# Side-chain replacements in a nanobody designed against a Thermococcaceae phosphoesterase

The starting design is a 122-residue nanobody (VHH) that sits mainly against loops of its target, a phosphoesterase from Thermococcaceae, using both its CDRs and its framework.

Target sequence: MLIGVLSDTHFPKAYFPDRVLRFFEEKKVKYIIHAGDITEKQLLDLLESVAPVIAVKGNADRIDLPEEETLKVQGKLILVLHGHNFLSLDTQNLTYKALEEDADILIFGHTHRPYYNKITAMGKEVVLLNPGSPTLPRMSEPTVAILNVGRDIDVTFHVVWKI

Starting design: QVQLQESGGGLVQAGGSLRLSCAVSGSTFSSYDMGWYRQAPGKQREFVASILSDGTINYRDSVKGRFTISRDNAKNTVYLQMNSLKPEDTAVYYCNALDTSNGLPTPDDEYWGQGTQVTVSS

Structure prediction before any mutation:
């Protein structure tokens, strides 16, 4: 099952490229996950035109969204949060949060930087994923991610001007 | 307060080379992720290269193989060696720093220099 993943779009302050919508449509993603800092509902409406959207509230958001969301697909539990509520945003705290919620995958934002790690802790394998920002990247190219959930969990990052 | 000062910009002919420097003051340099961005007139600012505090290096594809980023923690300085310069490399180049002392850096941990002009003539 393919899932489109993006974060930290900061729309409309930052220009959102239509090619991201076409890319998720061409991939036939079943869901789109937005990890926060959206910031206007118009962007959620554009994403909803492609696939059902799961979105969480970031520190820059004023729209009514949950702080955290979960999605169960292909027997895997996905936890989504932005990350601004951690005292220290690091691999250890993210892994602990995922284990506490029994999540197989934790998707976060806030850093504007793509991040992937697969960690085995307490007998459980956890994937940590940040898609980066398609509009305001930090120390990286602008990206979105494709999450493929099945027997295995696969993540690919996609540079916006290459899609 | 952390301050970033770029130097080494100027006018150069296509095929030439320049070396940019960014000196960092007022803090512990070794904990910073360092990067270069550039902005041409009428265009959006774009990522060029980064060297993270852990030594990880990233390049924009269009500069890979031509540009080399490096750092000297003893001098609190990051460098961008630009070889085989093309007219499309013409831009203001900005030094950027992210403080990583408290985990993964967020936008509140970011610092920018004033920029240095690079002009590549044909």
């Amino acid at each position: 099952m393919l899932i489109g993943v993006l974060s930290d779009t900061h729309f409309p302050k930052a220009y959102f490229p239509d090619r991201v919508l076409r890319f998720f449509e061409e991939k036939k993603v079943k869901y789109i996950i937005h990890a926060g800092d959206i910031t206007e509902k118009q962007l959620l409406d554009l994403l909803e035109s492609v696939a059902p959207v799961i979105a969480v509230k970031g520190n820059a958001d004023r729209i009514d969204l949950p702080e955290e969301e979960t999605l169960k697909v292909q027997g895997k539990l996905i936890l989504v949060l932005h990350g601004h509520n951690f005292l220290s945003l690091d691999t250890q705290n993210l892994t602990y949060k995922a284990l506490e919620e029994d999540a197989d995958i934790l998707i976060f934002g806030h850093t504007h930087r793509p991040y992937y790690n697969k960690i085995t802790a307490m007998g459980k394998e956890v994937v940590l994923l940040n898609p980066g920002s398609p509009t305001l990247p930090r120390m990286s190219e602008p990206t979105v991610a494709i999450l493929n959930v099945g027997r295995d969990i696969d993540v690919t990052f996609h540079v916006v001007w290459k899609i | 307060q952390v301050q970033l000062q770029e130097s080494g910009g100027g006018l150069v002919q296509a095929g030439g080379s320049l070396r940019l420097s960014c000196a960092v003051s007022g803090s512990t340099f070794s904990s910073y992720d360092m990067g270069w961005y550039r902005q041409a007139p009428g265009k959006q600012r774009e990522f060029v290269a980064s060297i993270l505090s852990d030594g990880t290096i990233n390049y924009r594809d269009s500069v890979k193989g031509r540009f080399t980023i490096s750092r000297d923690n003893a001098k609190n300085t990051v460098y961008l060696q630009m070889n085989s310069l093309k007219p499309e490399d013409t831009a203001v180049y900005y030094c950027n720093a992210l403080d990583t002392s408290n985990g993964l850096p967020t936008p509140d941990d970011e610092y920018w220099g004033q920029g240095t002009q690079v002009t590549v003539s044909s």

Numbering is sequential along each chain and follows no antibody scheme. Binder residues F47, S50, L52, N96 and L98 surround target M139, while CDR3 reaches across target L89, F108, H110 and T111. Salt bridges join binder D33, D61 and E110 to target R113, K162 and R138, respectively. All structures and binding effects described here are computed predictions, not laboratory measurements. Each candidate is built from and compared with the parent, the best design so far.

## 1. N96F+P107G

In the binder's CDR3, N96 rests against target M139, and P107 against target H110 and R138. The candidate is inferior by the score, and the parent is kept. No reliable binding position emerges. The bulky phenylalanine may crowd the interface or the glycine may loosen the loop, but their effects cannot be separated.

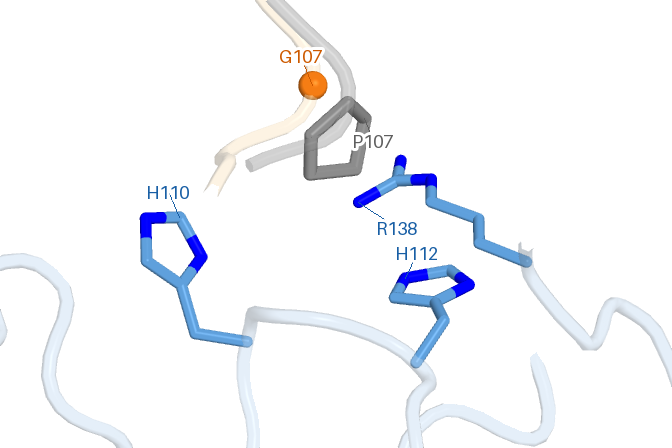
P107G beside target H110, H112 and R138, with the old side chain in gray, the new one in orange and target residues in blue. Dashes in these pictures mark polar contacts in a single prediction; only those that persist from model to model count as bonds in the text.

## 2. D33Y+L52W

Binder D33 in CDR1 pairs with target R113, and binder L52 in CDR2 lies against target M139. Making both aromatic is predicted to impair binding. The complex becomes uncertain, which could reflect the lost charge, the added bulk or both.

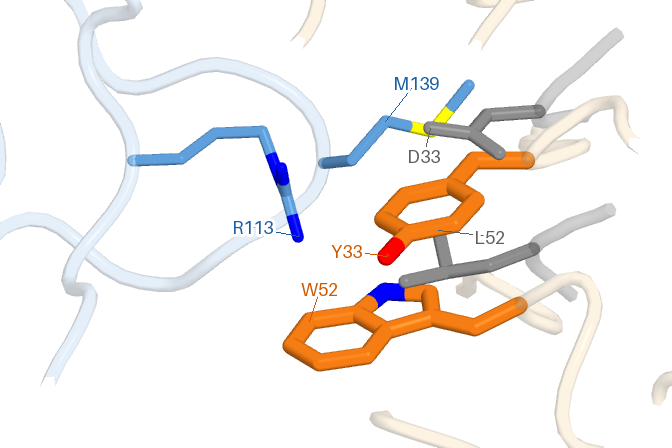
D33Y and L52W with target R113 and M139.

## 3. D33G

This replacement removes only the binder side chain that forms the salt bridge to target R113. Computed binding goes down sharply, and the nanobody cannot be placed with confidence. Glycine adds no bulk, so the missing carboxylate is a likely cause, perhaps together with a more flexible CDR1.

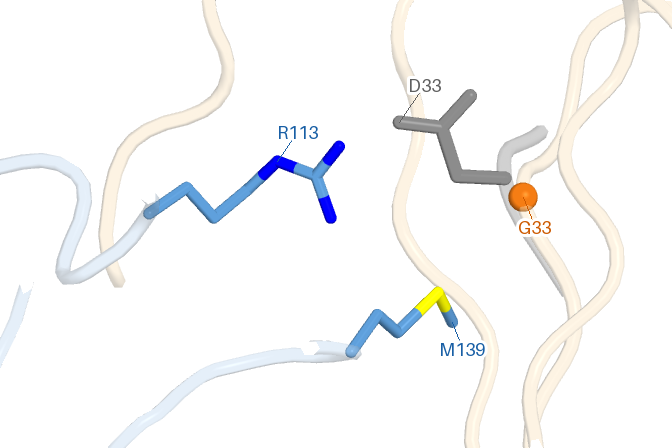
D33G with target R113 and M139.

## 4. P105R

Binder P105 in CDR3 only grazes target T111 and R113. Arginine here is disfavored by the calculation. Its contacts are unresolved, though a positive charge near target R113 may be repelled, and the loop also gives up the stiffness of proline.

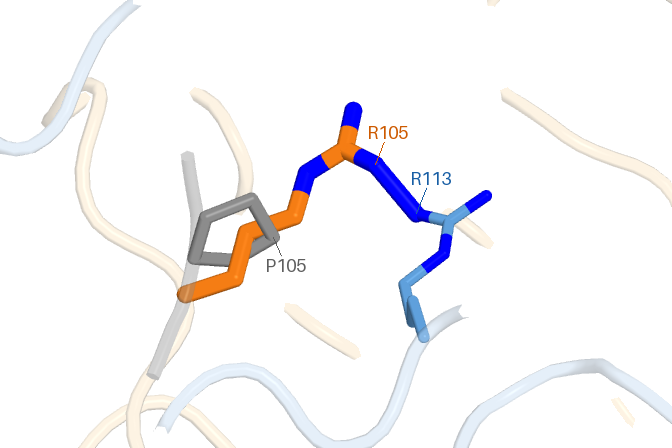
P105R with target R113.

## 5. L52I+L104I

Binder L52 touches target M139. Binder L104 in CDR3 lies against target L89, F108 and T111 and shares a main-chain hydrogen bond with that L89. The candidate comes out about level with the parent, which is retained.

Binder I52 only brushes target R113 and M139, while I104 keeps just the packing with target L89. Preserved hydrophobic character may be enough, but the sparser contacts do not explain the unchanged result.

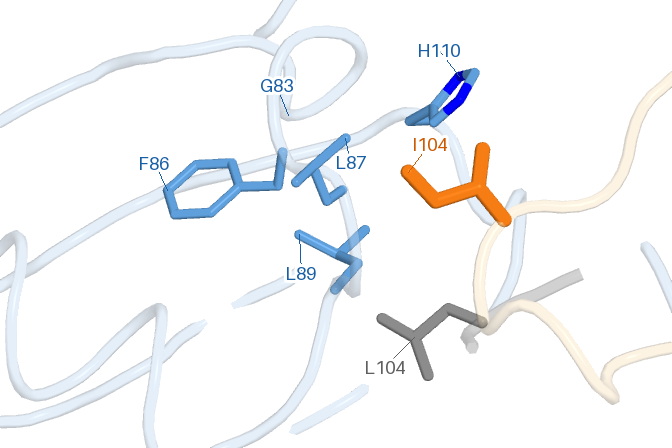
L104I with target G83, F86, L87, L89 and H110, with the old binder laid onto the new pose.

## 6. G103P+P105E

Both CDR3 residues make marginal contact, G103 with target S88 and L89, and P105 with target T111 and R113. The pair comes out behind in the prediction, without a dependable pose. Adding a proline at one position and removing it from another may distort the loop, outweighing any attraction between the glutamate and target R113.

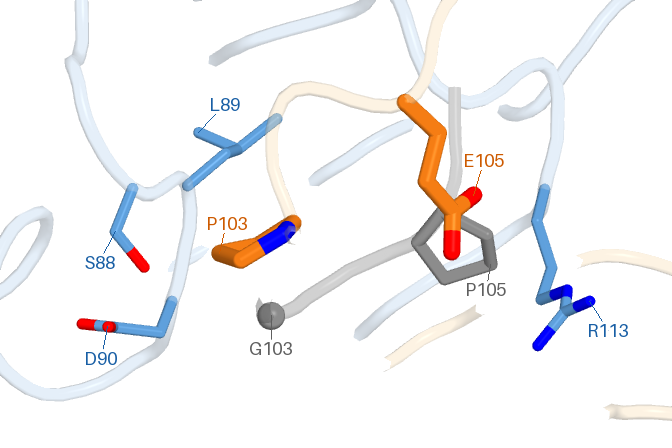
G103P+P105E laid onto the earlier design's pose, with target S88, L89, D90 and R113.

## 7. P107I

Binder P107, which sits against target H110 and R138, is replaced on its own. Computed binding goes down, and the nanobody's position becomes unclear. Since isoleucine is also nonpolar, the result suggests that proline's compact ring or its restraint on the backbone matters here.

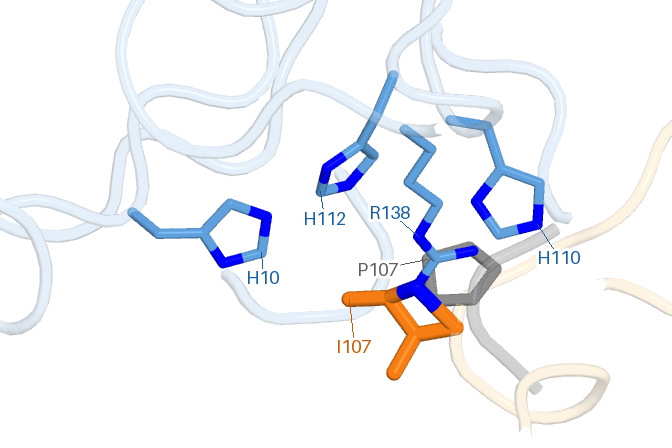
P107I with target H10, H110, H112 and R138.

## 8. L52P+P107L

Proline replaces binder L52 next to target M139, and leucine replaces binder P107 next to target H110 and R138. The candidate is far inferior by the score and yields no trustworthy complex. This fits a preference for proline at 107, although proline at 52 could also disturb the CDR2 backbone.

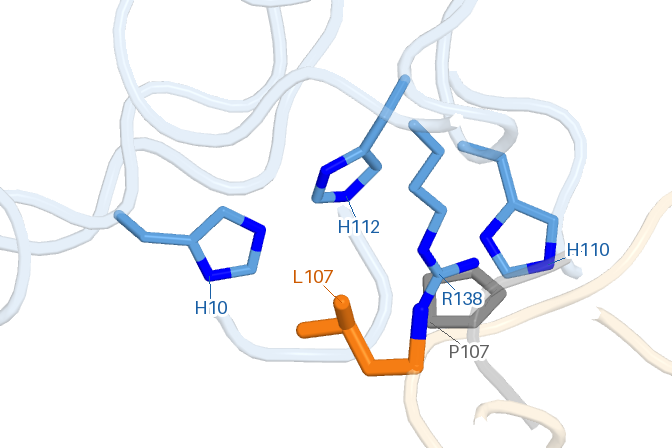
P107L with target H10, H110, H112 and R138.

## 9. N102Q+G103P

In CDR3, the backbone of N102 hydrogen-bonds to target S88, and G103 skims target S88 and L89. The replacements are predicted to impair binding, so the starting design remains the parent. No contacts can be assigned reliably. Both candidates containing G103P fall behind, hinting that the loop needs glycine's freedom, but neither isolates that replacement.

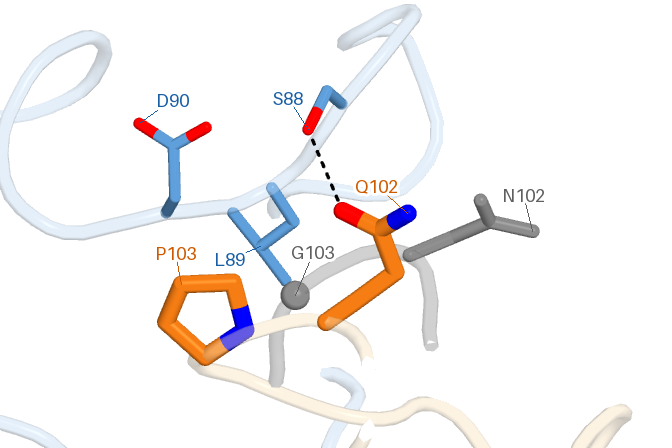
N102Q+G103P with target S88, L89 and D90.

## 10. I57T+L104F

Binder I57 in CDR2 has no consistent target contact, whereas binder L104 meets target L89, F108 and T111. The candidate comes out ahead in the prediction, and both replacements pass into the new parent.

Binder F104 preserves the leucine's contacts, including the main-chain hydrogen bond with target L89, and also reaches target D90, L94 and Y115. Binder T57 still makes no lasting contact. The larger ring plausibly fills this mostly hydrophobic patch more completely, although a contribution from I57T cannot be excluded.

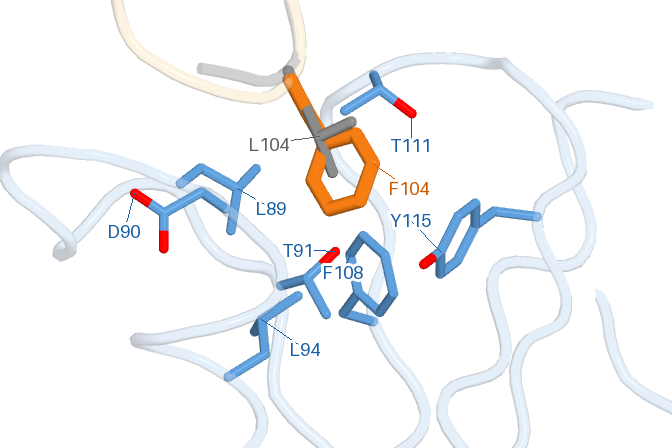
L104F with target L89, D90, T91, L94, F108, T111 and Y115.

## 11. N102I+T106A

In this parent, binder N102 hydrogen-bonds to the backbone of target L87 and, through its own backbone, to target S88. Binder T106, also in CDR3, leans on target H110. The calculation disfavors the pair, which is dropped.

The bond to target L87 disappears, but the bond to S88 persists. Binder A106 still touches target H110, and framework F47 gains contact with target E141. Either the lost hydrogen bond or the smaller side chain at 106 could be responsible.

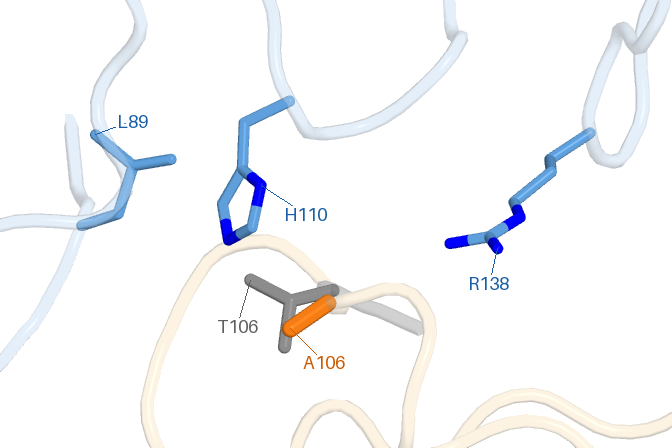
T106A with target L89, H110 and R138.

## 12. N102L

Leucine alone replaces binder N102, the hydrogen-bonding partner of target L87 and S88. Computed binding is essentially unchanged, and the parent stays. Like isoleucine, leucine keeps only the backbone bond to target S88, so the bond to L87 appears dispensable. The preceding decline may therefore stem from T106A or from isoleucine's branching close to the backbone.

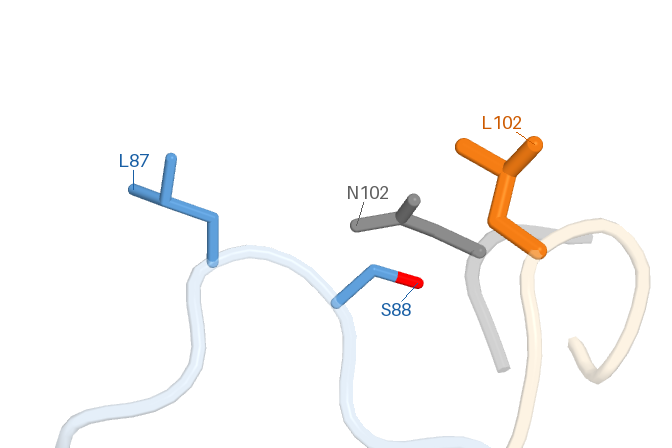
N102L with target L87 and S88.

## 13. D33G

D33G is now made in the parent carrying I57T+L104F, where binder D33 pairs with target R113 and also touches target M139. The candidate comes out far behind in the prediction, again without a settled pose. The broader contact at binder F104 apparently cannot make up for losing this aspartate.

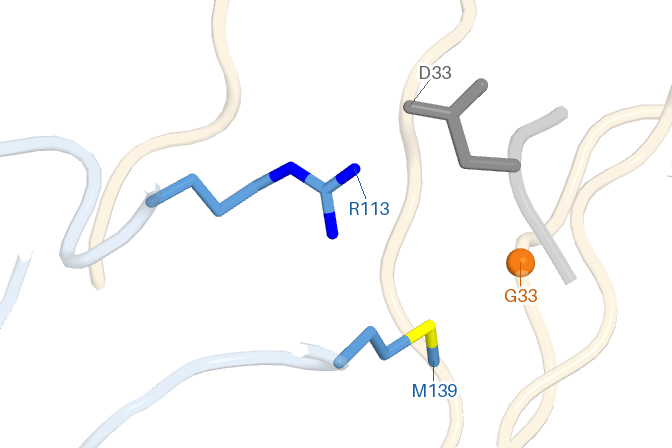
D33G with target R113 and M139.

## 14. F104D

Aspartate replaces binder F104, which contacts target L89, D90, L94, F108, T111 and Y115. The calculation strongly disfavors the change, and the binding geometry is uncertain. A short, charged side chain probably leaves the hydrophobic patch unfilled, is costly to bury and may be repelled by target D90.

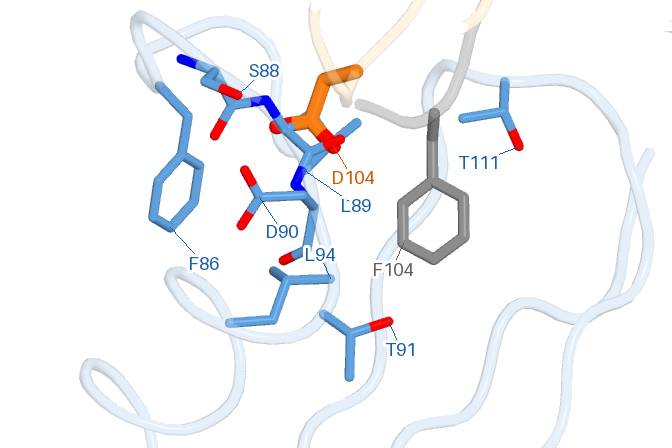
F104D laid onto the earlier design's pose, with target F86, S88, L89, D90, T91, L94 and T111.

## 15. L98D

Aspartate replaces binder L98, a CDR3 residue that contacts target M139. Computed binding goes up by a large margin, and the candidate becomes the parent.

Binder D98 forms salt bridges with target R113 and R138 while still touching M139. Its carboxylate likely complements positive charges that leucine could not. Nearby, binder D33 settles against target R113, binder F47 meets target E141, and binder N96 trades its contact with target M139 for a hydrogen bond to R138. Binder N102 loses its bond to target S88, and binder P107 its packing with target R138.

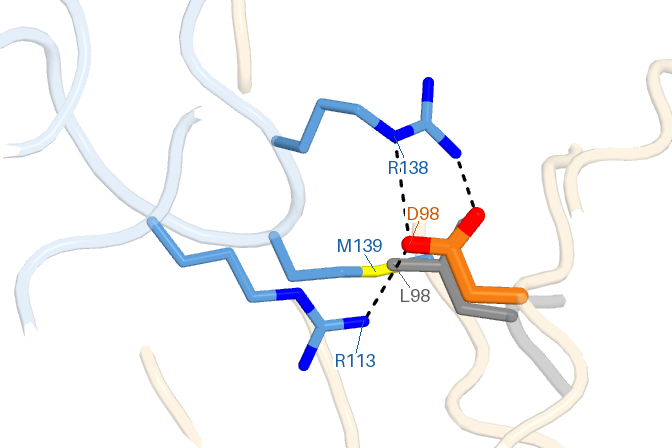
L98D with target R113, R138 and M139.

## 16. A97W+N102L

In CDR3, A97 lightly touches target R138 and M139, and N102 now only grazes target L87 and S88. The candidate is superior by the score, and both replacements are kept.

The backbone of binder W97 hydrogen-bonds to target R138, while binder L102 remains marginal. Framework Q44 gains contact with target A14 and a hydrogen bond to the backbone of target Y15. Binder P107 shifts from target H110 to T111, binder N96 loses its bond to target R138, and binder P105 no longer rests on target R113.

N102L alone is neutral in an earlier parent, which points tentatively to A97W. A backbone bond does not explain a preference for tryptophan, however, and the ring may act indirectly by adjusting how the nanobody sits.

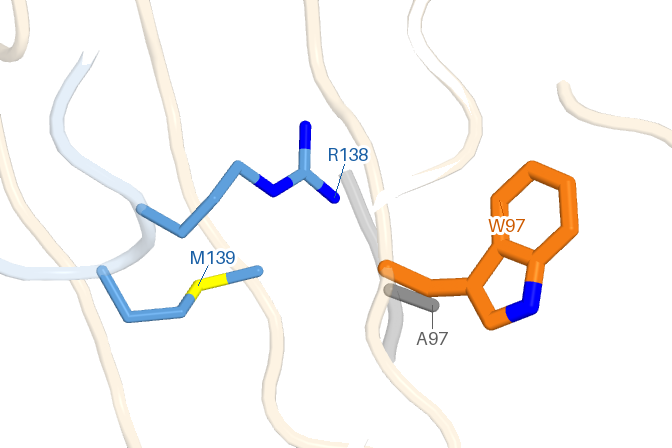
A97W with target R138 and M139.

## The resulting design

The best design is candidate 16, which carries I57T+A97W+L98D+N102L+L104F. It comes out far ahead of the starting design in the prediction, and its interface is modelled with confidence.

Final design: QVQLQESGGGLVQAGGSLRLSCAVSGSTFSSYDMGWYRQAPGKQREFVASILSDGTTNYRDSVKGRFTISRDNAKNTVYLQMNSLKPEDTAVYYCNWDDTSLGFPTPDDEYWGQGTQVTVSS

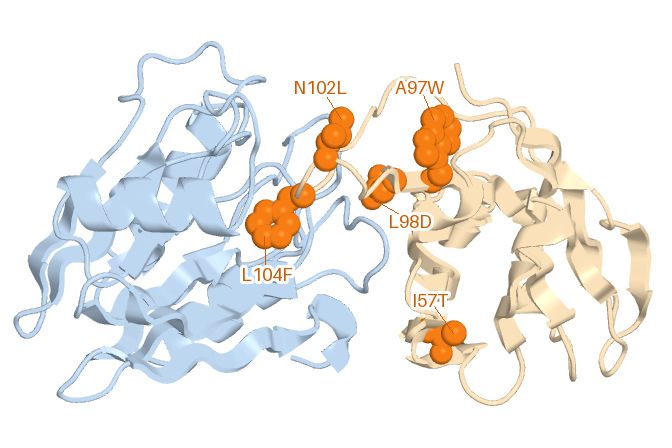
The whole final complex, with the target in pale blue, the binder in pale orange and side chains that differ from the start as orange spheres.

## What this target wants from a binder

The predictions favor acidic side chains facing target R113 and R138, supplied by binder D33 and D98. At binder position 104 they favor a hydrophobic side chain, with phenylalanine covering the most of the patch around target L89, L94, F108 and Y115. Location is decisive: exchanging a hydrophobic residue for aspartate brings a large computed gain at 98 and a large computed loss at 104.

The favored designs also keep binder P107 near target R138, binder Y37, F47 and S50 around target M139, and binder D61 paired with target K162, although only the proline is varied here. Tryptophan at binder position 97 appears useful, while 102 accepts asparagine or leucine.

The predictions argue against removing binder D33, placing an acid at 104, introducing arginine at 105 or replacing P107. Proline at 52 or 103 and alanine at 106 are also suspect, with less certainty because each appears only alongside another replacement.